The target, a BPSL0067 family protein from the Telluria group, poses a problem of mixed chemistry. Its strands display leucine, tyrosine and phenylalanine among lysine and arginine, while nearby loops add more nonpolar groups and charges of both signs. A binder must cover the greasy patches without leaving those charges cut off from both water and a partner.

Target sequence: MSYVYSDARKLELKDKIGDFECVTLIRHFTRAPNTAAWREGAKVLGNKNLAEGTAVATFVDGKWPGKAHGNHSAFYLGQVSDGIYLLDQWPNMETKQKISKRFIRSLGKDKKGNCIRPTENADAYSVIE

The starting design is a 63-residue minibinder that meets the site with an N-terminal loop and two helices.

Starting sequence: NPFADFDLPLTENDLANELAWFRSLEAYARTLGSEEGRELMERIRRAKRIYLEEFFRRRAAAA

The two are predicted to dock like this:
């Protein structure tokens, strides 16, 4: 089961919410459970029928890791062949003043097969289930 | 041009977010070994040029 907030685009340039963590945005506007229950669904990039407002995240071995470092979640707004648009928040006020969209590109994988800079890499995002 | 068929507006906030993305990845590329860092930096700089050309093309067209 995926989690969708169909009005996600309306959050653009709204004030950040709660503790300003990325997961707080997802859980506030959907009925998504605690991150320990999140499982990796379909890859985002290349999935052109994915509904706007679908909750997406980076995963490690199909799960959200128990420590809150190096992973990110967002609402999906759309994609082009080499990148995706995300709507998100995070705590740092210098780099993220408001809930806002950003475009991130496919960066590929390193020699070990891990996505380069996963939070900044379109290849790293999958649907939250 | 990855933006040609994508109808989201390019606002000043979008520019700020993209410049932050480019800065973050350029800093990361500088931490890598010489060959890997050079290849990533070249990809980032190409993406930046394409984005800025499109951003300012749209602004000029809207004037």
């Amino acid at each position: 089961m995926s989690y969708v907030y169909s009005d996600a685009r309306k959050l653009e340039l709204k004030d950040k919410i709660g503790d300003f963590e990325c997961v707080t945005l997802i859980r506030h506007f959907t009925r998504a459970p605690n991150t320990a229950a999140w499982r990796e669904g379909a890859k985002v990039l290349g999935n052109k029928n994915l509904a706007e407002g679908t909750a997406v995240a980076t995963f490690v071995d199909g799960k959200w890791p128990g420590k809150a470092h190096g992973n990110h979640s967002a609402f999906y707004l759309g994609q082009v062949s080499d990148g995706i648009y995300l709507l998100d928040q995070w705590p740092n006020m210098e780099t993220k003043q408001k809930i806002s969209k950003r475009f991130i590109r496919s960066l590929g994988k390193d020699k070990k097969g891990n996505c380069i800079r996963p939070t900044e890499n379109a290849d790293a995002y999958s649907v939250i289930e | 041009n990855p933006f040609a068929d994508f109808d989201l507006p390019l606002t000043e906030n979008d520019l700020a977010n993209e410049l932050a993305w480019f800065r973050s990845l350029e800093a990361y590329a500088r931490t890598l070994g010489s060959e890997e860092g050079r290849e990533l930096m070249e990809r980032i700089r190409r993406a930046k040029r394409i984005y800025l050309e499109e951003f300012f093309r749209r602004r000029a067209a809207a004037a």

Every structure and outcome here comes from computational prediction, and none is measured. Each variant is made from, and compared with, the best design so far, called the baseline.

## Variant 1: positions 8 and 25

Valine in place of Leu8 in the binder's loop, together with proline in place of Leu25 in helix 1, is predicted to loosen binding greatly. In the baseline, Leu8 rests against the target's Arg9, Tyr85 and Lys101, and Leu25 against its Leu107 and Glu120. The variant cannot be placed reliably on the target. Valine has a shorter reach and proline lacks the backbone NH that a helix uses for hydrogen bonding, so either could be responsible. Both are discarded.

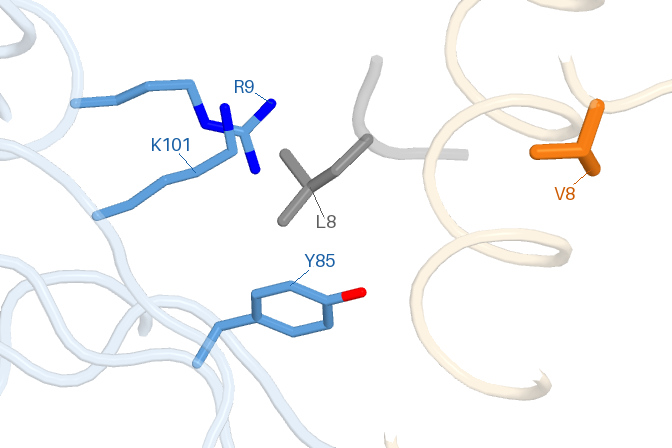
Valine in place of Leu8, overlaid on the baseline pose near target Arg9, Tyr85 and Lys101, with the old side chain gray, the new one orange and target residues blue. Dashes in these pictures mark polar contacts in a single prediction; the text goes by what most predictions agree on, which may be fewer bonds.

## Variant 2: position 44

For glutamate in place of Ile44 in helix 2, the computed change in binding is a large decrease. Ile44 has no consistent contact with the target and the variant has no dependable pose, so contacts do not explain the result. A charge here may disturb the binder's own packing. Isoleucine stays.

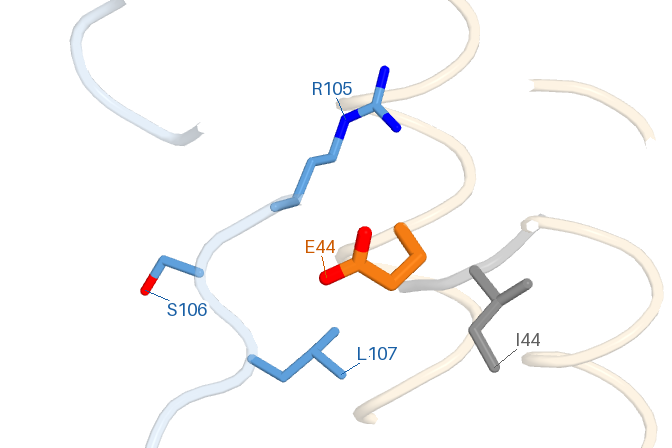
Glutamate in place of Ile44, with target Arg105, Ser106 and Leu107.

## Variant 3: position 18

With glutamine in place of Glu18 in helix 1, the design is expected to be a far inferior binder. Glu18 lies against the target's Phe103, hydrogen-bonds to that residue's backbone and forms a salt bridge with target Arg105. Glutamine is similar in size but neutral, and gives no convincing complex. This suggests that the carboxylate matters, as a charge or as a hydrogen-bond acceptor. The baseline stands.

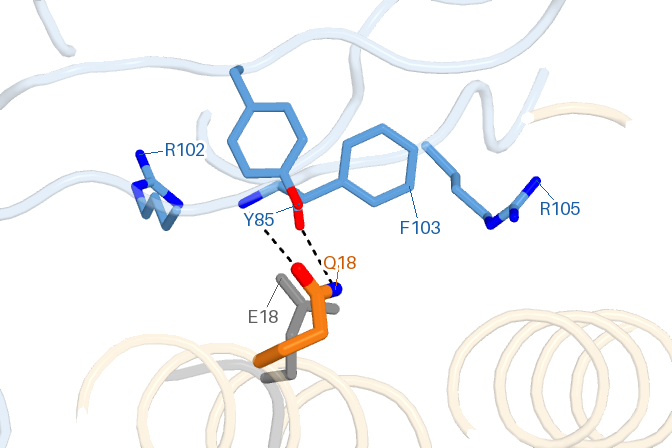
Glutamine in place of Glu18, with target Tyr85, Arg102, Phe103 and Arg105.

## Variant 4: position 43

The predicted effect of proline in place of Arg43 in helix 2 is much weaker binding. Arg43 hydrogen-bonds to the backbone of the target's Ser106 and Leu107 and leans on the latter. Proline cannot donate such bonds and may also bend the helix, either of which could explain why the variant's placement is uncertain. Arginine is retained.

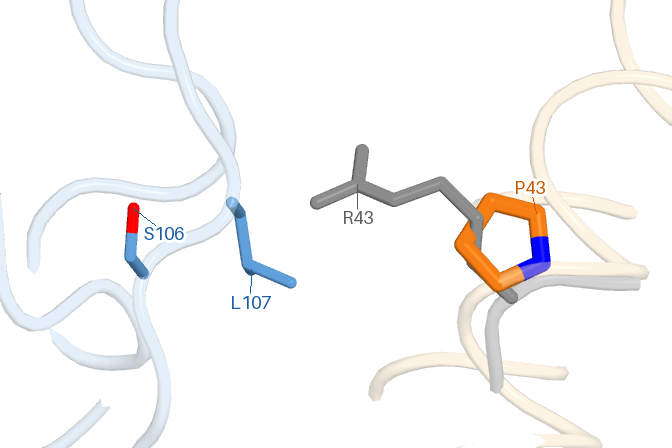
Proline in place of Arg43, overlaid on the baseline pose beside target Ser106 and Leu107.

## Variant 5: positions 8 and 21

Methionine in place of Leu8 in the loop and threonine in place of Trp21 in helix 1 yield a binder modelled to grip more firmly than the baseline. Met8 still touches the target's Arg9 and Lys101, but trades its Tyr85 for its Glu12 and Leu77. A flexible, unbranched side chain plausibly fits well among these long charged residues.

Trp21 covers the target's Ile104, Arg105, Leu107 and Glu120 and hydrogen-bonds to the backbone of the last, whereas Thr21 makes no lasting contact. Elsewhere, binder Phe3 gains target Tyr85, while binder Phe6 and Asn17 lose contacts. With so much given up, the contacts do not readily explain the gain, and neither substitution can take the credit alone. Both enter the baseline.

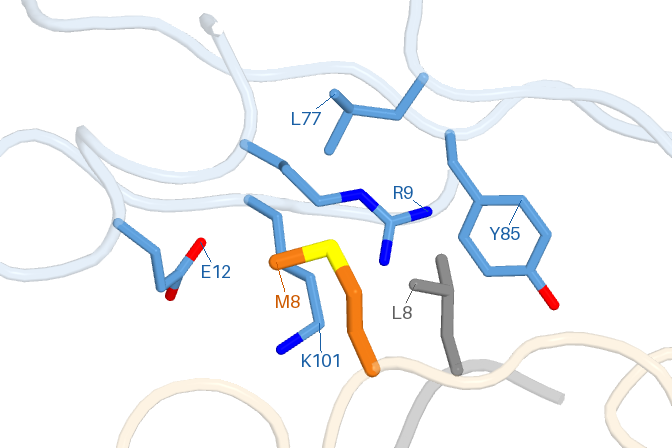
Methionine in place of Leu8, with target Arg9, Glu12, Leu77, Tyr85 and Lys101.

## Variant 6: positions 14 and 47

The variant with asparagine in place of Asp14 in helix 1 and glycine in place of Ala47 in helix 2 looks, in prediction, like a much worse binder. In the baseline, Asp14 forms a salt bridge with target Lys101 and Ala47 touches target Arg105. The variant finds no clear docking position. Asparagine removes the charge, while glycine removes a methyl group and tends to destabilize helices. These effects cannot be separated, and neither substitution is kept.

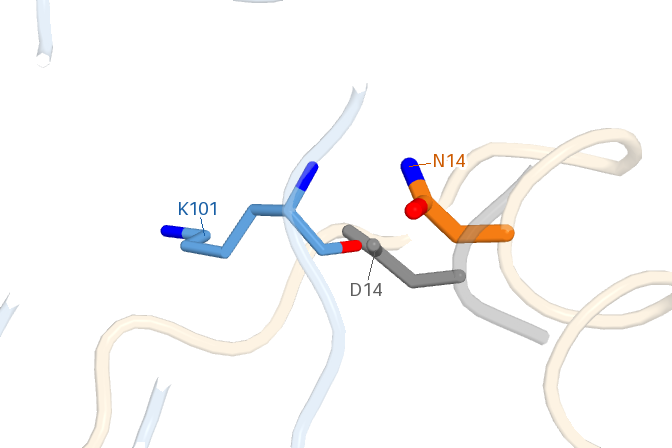
Asparagine in place of Asp14, with target Lys101.

## Variant 7: position 14

Introduced into the baseline, glutamate in place of Asp14 is predicted to tighten binding. Glu14 keeps the salt bridge with target Lys101, adds a hydrogen bond to that residue's backbone and reaches target Ser100. The extra methylene probably positions the carboxylate better, although the like charge of target Glu12 remains close.

The binder also shifts. Its Pro2, Phe6 and Leu10 gain contacts with the target's Phe103, Gly78 and Tyr85, respectively, while its Glu18 and Phe22 let go of target Arg105. Glu14 is carried forward.

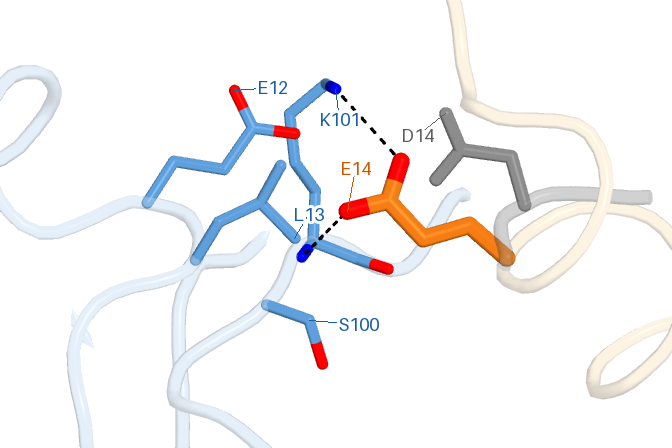
Glutamate in place of Asp14, with target Glu12, Leu13, Ser100 and Lys101.

## Variant 8: positions 18 and 48

Glutamine in place of Glu18 in helix 1, with alanine in place of Lys48 in helix 2, brings a large decrease in computed binding. In this baseline Glu18 sits against target Arg102, near the like charge of target Glu120, and Lys48 has no regular partner on the target. No trustworthy pose emerges. The result echoes variant 3 even though the salt bridge to target Arg105 is already gone, which hints that Glu18 does more than pair with that residue. Ala48 may also contribute, however. Both substitutions are dropped.

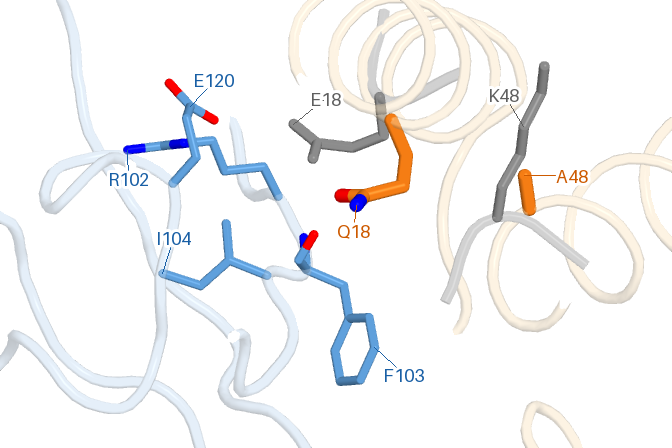
Glutamine in place of Glu18 and alanine in place of Lys48, with target Arg102, Phe103, Ile104 and Glu120.

## Variant 9: position 10

With phenylalanine in place of Leu10 in the loop, the design is expected to be a superior binder. Leucine touches the target's Tyr85, Lys101 and Phe103, and phenylalanine keeps these while adding target Arg102. A broad ring likely suits this surface of aromatic groups and the hydrocarbon stems of basic side chains.

Nearby, binder Phe6 now meets target Lys101, the backbone of Met8 hydrogen-bonds to that same lysine, and binder Thr11 reaches target Leu13. Some contacts lapse, including that of binder Phe3 with target Phe103. Phe10 joins the baseline.

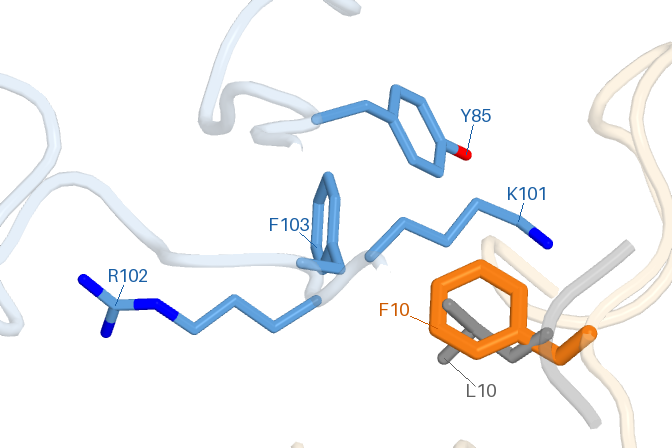
Phenylalanine in place of Leu10, with target Tyr85, Lys101, Arg102 and Phe103.

## Variant 10: position 8

The modelled effect of leucine in place of Met8 is that binding gets much weaker. Leucine touches the target's Arg9, Leu77 and Lys101, but lacks methionine's contact with target Glu12 and its backbone hydrogen bond to the lysine. Binder Phe10 also loses target Tyr85 and Lys101, although binder Glu18 regains its salt bridge with target Arg105. This reversal isolates position 8 and supports a role for methionine in the current baseline, perhaps in seating the whole loop. Met8 stays.

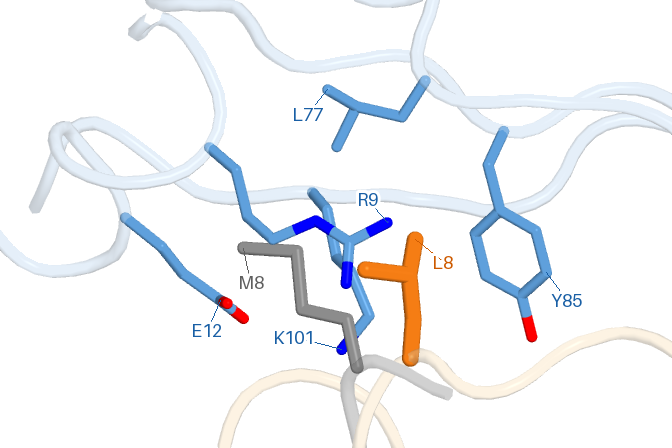
Leucine in place of Met8, with target Arg9, Glu12, Leu77, Tyr85 and Lys101.

## Variant 11: position 28

Glutamine in place of Tyr28 in helix 1 yields a binder predicted to hold the target far less firmly. Tyr28 lies against Ile116 and Arg117 in a target loop, and without it the complex is poorly defined. An aromatic ring offers a flat face to both isoleucine and arginine, which a flexible amide probably cannot match. Tyrosine is kept.

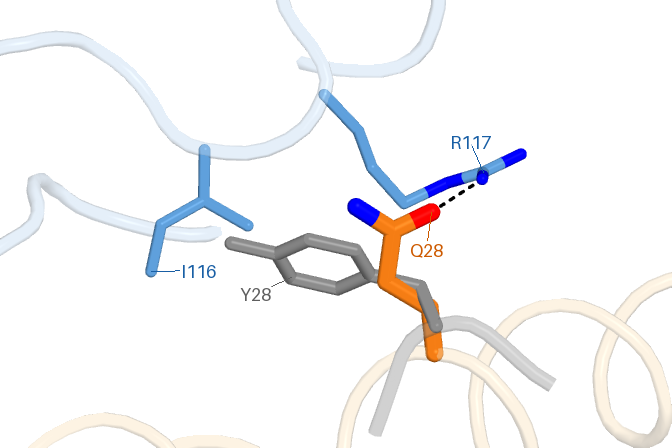
Glutamine in place of Tyr28, with target Ile116 and Arg117.

## Variant 12: position 14

The variant with aspartate in place of Glu14 looks like a far worse binder in the computation. Aspartate retains the salt bridge with target Lys101 but loses the hydrogen bond to its backbone and the packing against target Glu12 and Ser100. The binder moves, restoring the salt bridge from its Glu18 to target Arg105 but detaching its Pro2 from target Tyr85 and Phe103. As in variant 7, the charge is unchanged, so reach appears to make the difference. Glu14 remains.

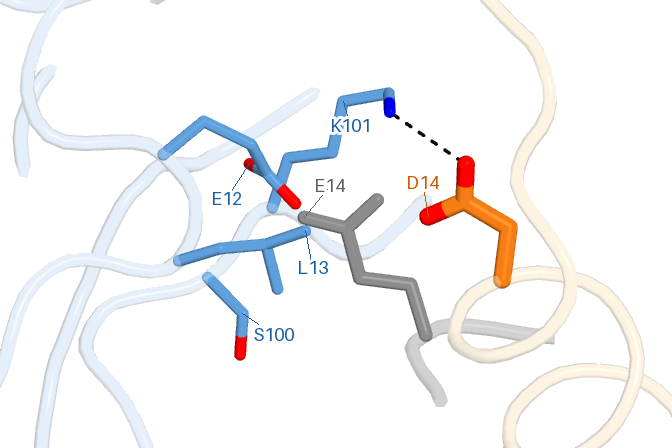
Aspartate in place of Glu14, with target Glu12, Leu13, Ser100 and Lys101.

## Variant 13: position 8

Glutamine in place of Met8 is predicted to loosen binding sharply. Where methionine nestles among the target's Arg9, Glu12 and Lys101, glutamine only grazes the lysine. Its neighbors suffer too: binder Asp7 loses a salt bridge with target Arg9, and binder Pro9 a backbone hydrogen bond to target Lys101. Since glutamine is about as long as methionine, this result and variant 10 suggest that both shape and nonpolar character count. The baseline is unchanged.

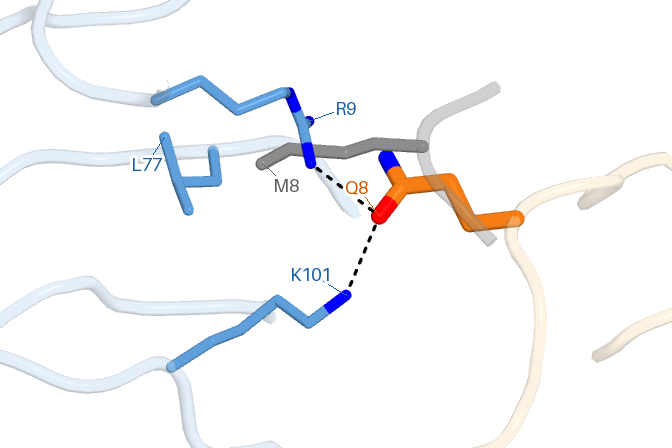
Glutamine in place of Met8, with the baseline overlaid on the new pose near target Arg9, Leu77 and Lys101.

## Variant 14: position 10

For glutamate in place of Phe10, computed binding falls steeply. The ring rests on the target's Tyr85, Lys101, Arg102 and Phe103, whereas the glutamate variant has no credible bound arrangement. An acid might seem a natural partner for lysine and arginine, but this spot apparently calls for nonpolar coverage, and stripping water from a carboxylate is costly. Phe10 stays.

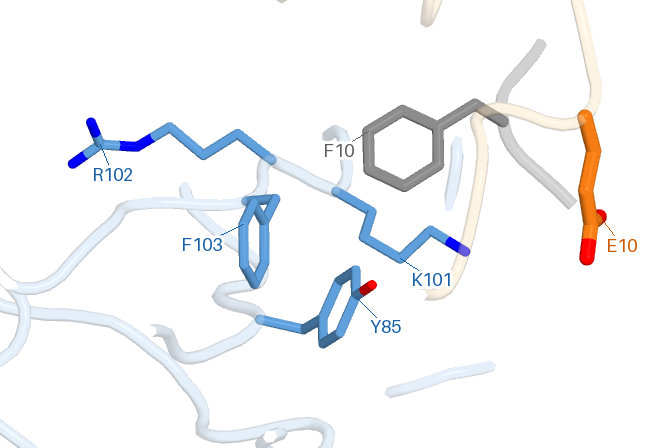
Glutamate in place of Phe10, with target Tyr85, Lys101, Arg102 and Phe103.

## Variant 15: position 10

With valine in place of Phe10, the design is expected to be a much poorer binder. Valine sustains none of the ring's contacts, and the pose changes. Binder Asp7 switches its salt bridge from target Arg9 to target Lys101, and Met8 loses the target's Arg9 and Glu12. Being nonpolar is evidently not enough, as valine seems too short to reach the surface that leucine touches and phenylalanine covers more fully. The substitution is set aside.

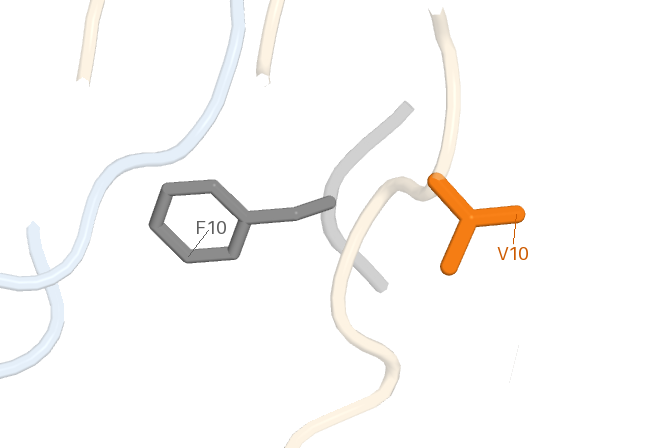
Valine in place of Phe10, with the baseline overlaid on the new pose and no target residue close enough to be drawn.

## Variant 16: positions 21 and 24

The predicted effect of aspartate in place of Thr21 and tyrosine in place of Ser24, both in helix 1, is much weaker binding. In this baseline Thr21 touches target Glu120, and Ser24 hydrogen-bonds to target Arg117 through both backbone and side chain. The variant cannot be positioned with any certainty. Aspartate may repel the glutamate, or the bulky tyrosine may crowd the arginine, but the pair does not reveal which. Neither is adopted.

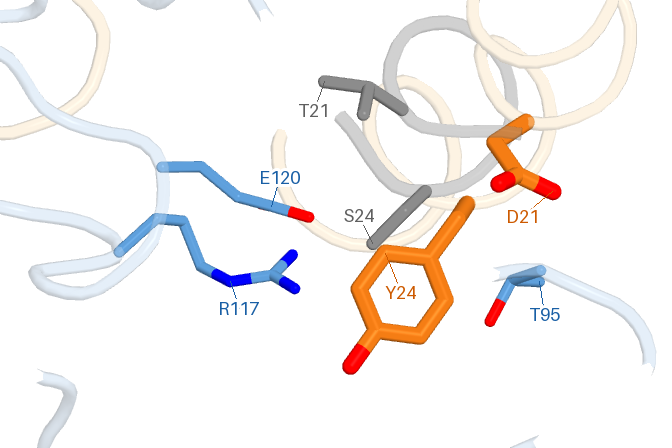
Aspartate in place of Thr21 and tyrosine in place of Ser24, overlaid on the baseline pose near target Thr95, Arg117 and Glu120.

## The resulting design

The best design overall is variant 9, which differs from the start in carrying Met8, Phe10, Glu14 and Thr21. It is predicted to bind far better than the starting design, and its interface is modelled with confidence.

Final sequence: NPFADFDMPFTENELANELATFRSLEAYARTLGSEEGRELMERIRRAKRIYLEEFFRRRAAAA

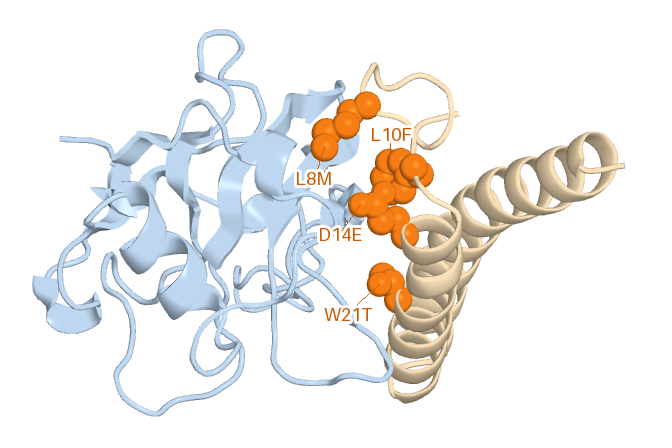
The final complex, with the target pale blue, the binder pale orange and side chains that differ from the start as orange spheres.

## What this target wants

The predictions favor a binder that surrounds target Lys101 and covers the nearby aromatic residues. On the binder, that means a long, flexible, nonpolar methionine at position 8, an aromatic ring at position 10, and a glutamate at position 14 that reaches both the lysine's charge and its backbone.

Farther along the site, they favor keeping binder Glu18 near the backbone of target Phe103, binder Tyr28 against target Ile116 and Arg117, and binder Arg43 donating hydrogen bonds to the backbone of target Ser106 and Leu107. Binder Ile44 is worth keeping despite having no steady role in the interface. Small neutral residues at binder positions 21 and 24, leucine at 25 and alanine at 47 are reasonable choices, though the evidence comes only from paired substitutions.

The predictions argue against proline in the binder's helices, leucine or glutamine at position 8, short or acidic side chains at 10, a shorter acid at 14, and an amide at 18 or 28. They also caution against judging a design by one salt bridge, since several variants regain the pairing of binder Glu18 with target Arg105 while losing loop contacts, and all of them are predicted to bind far more weakly.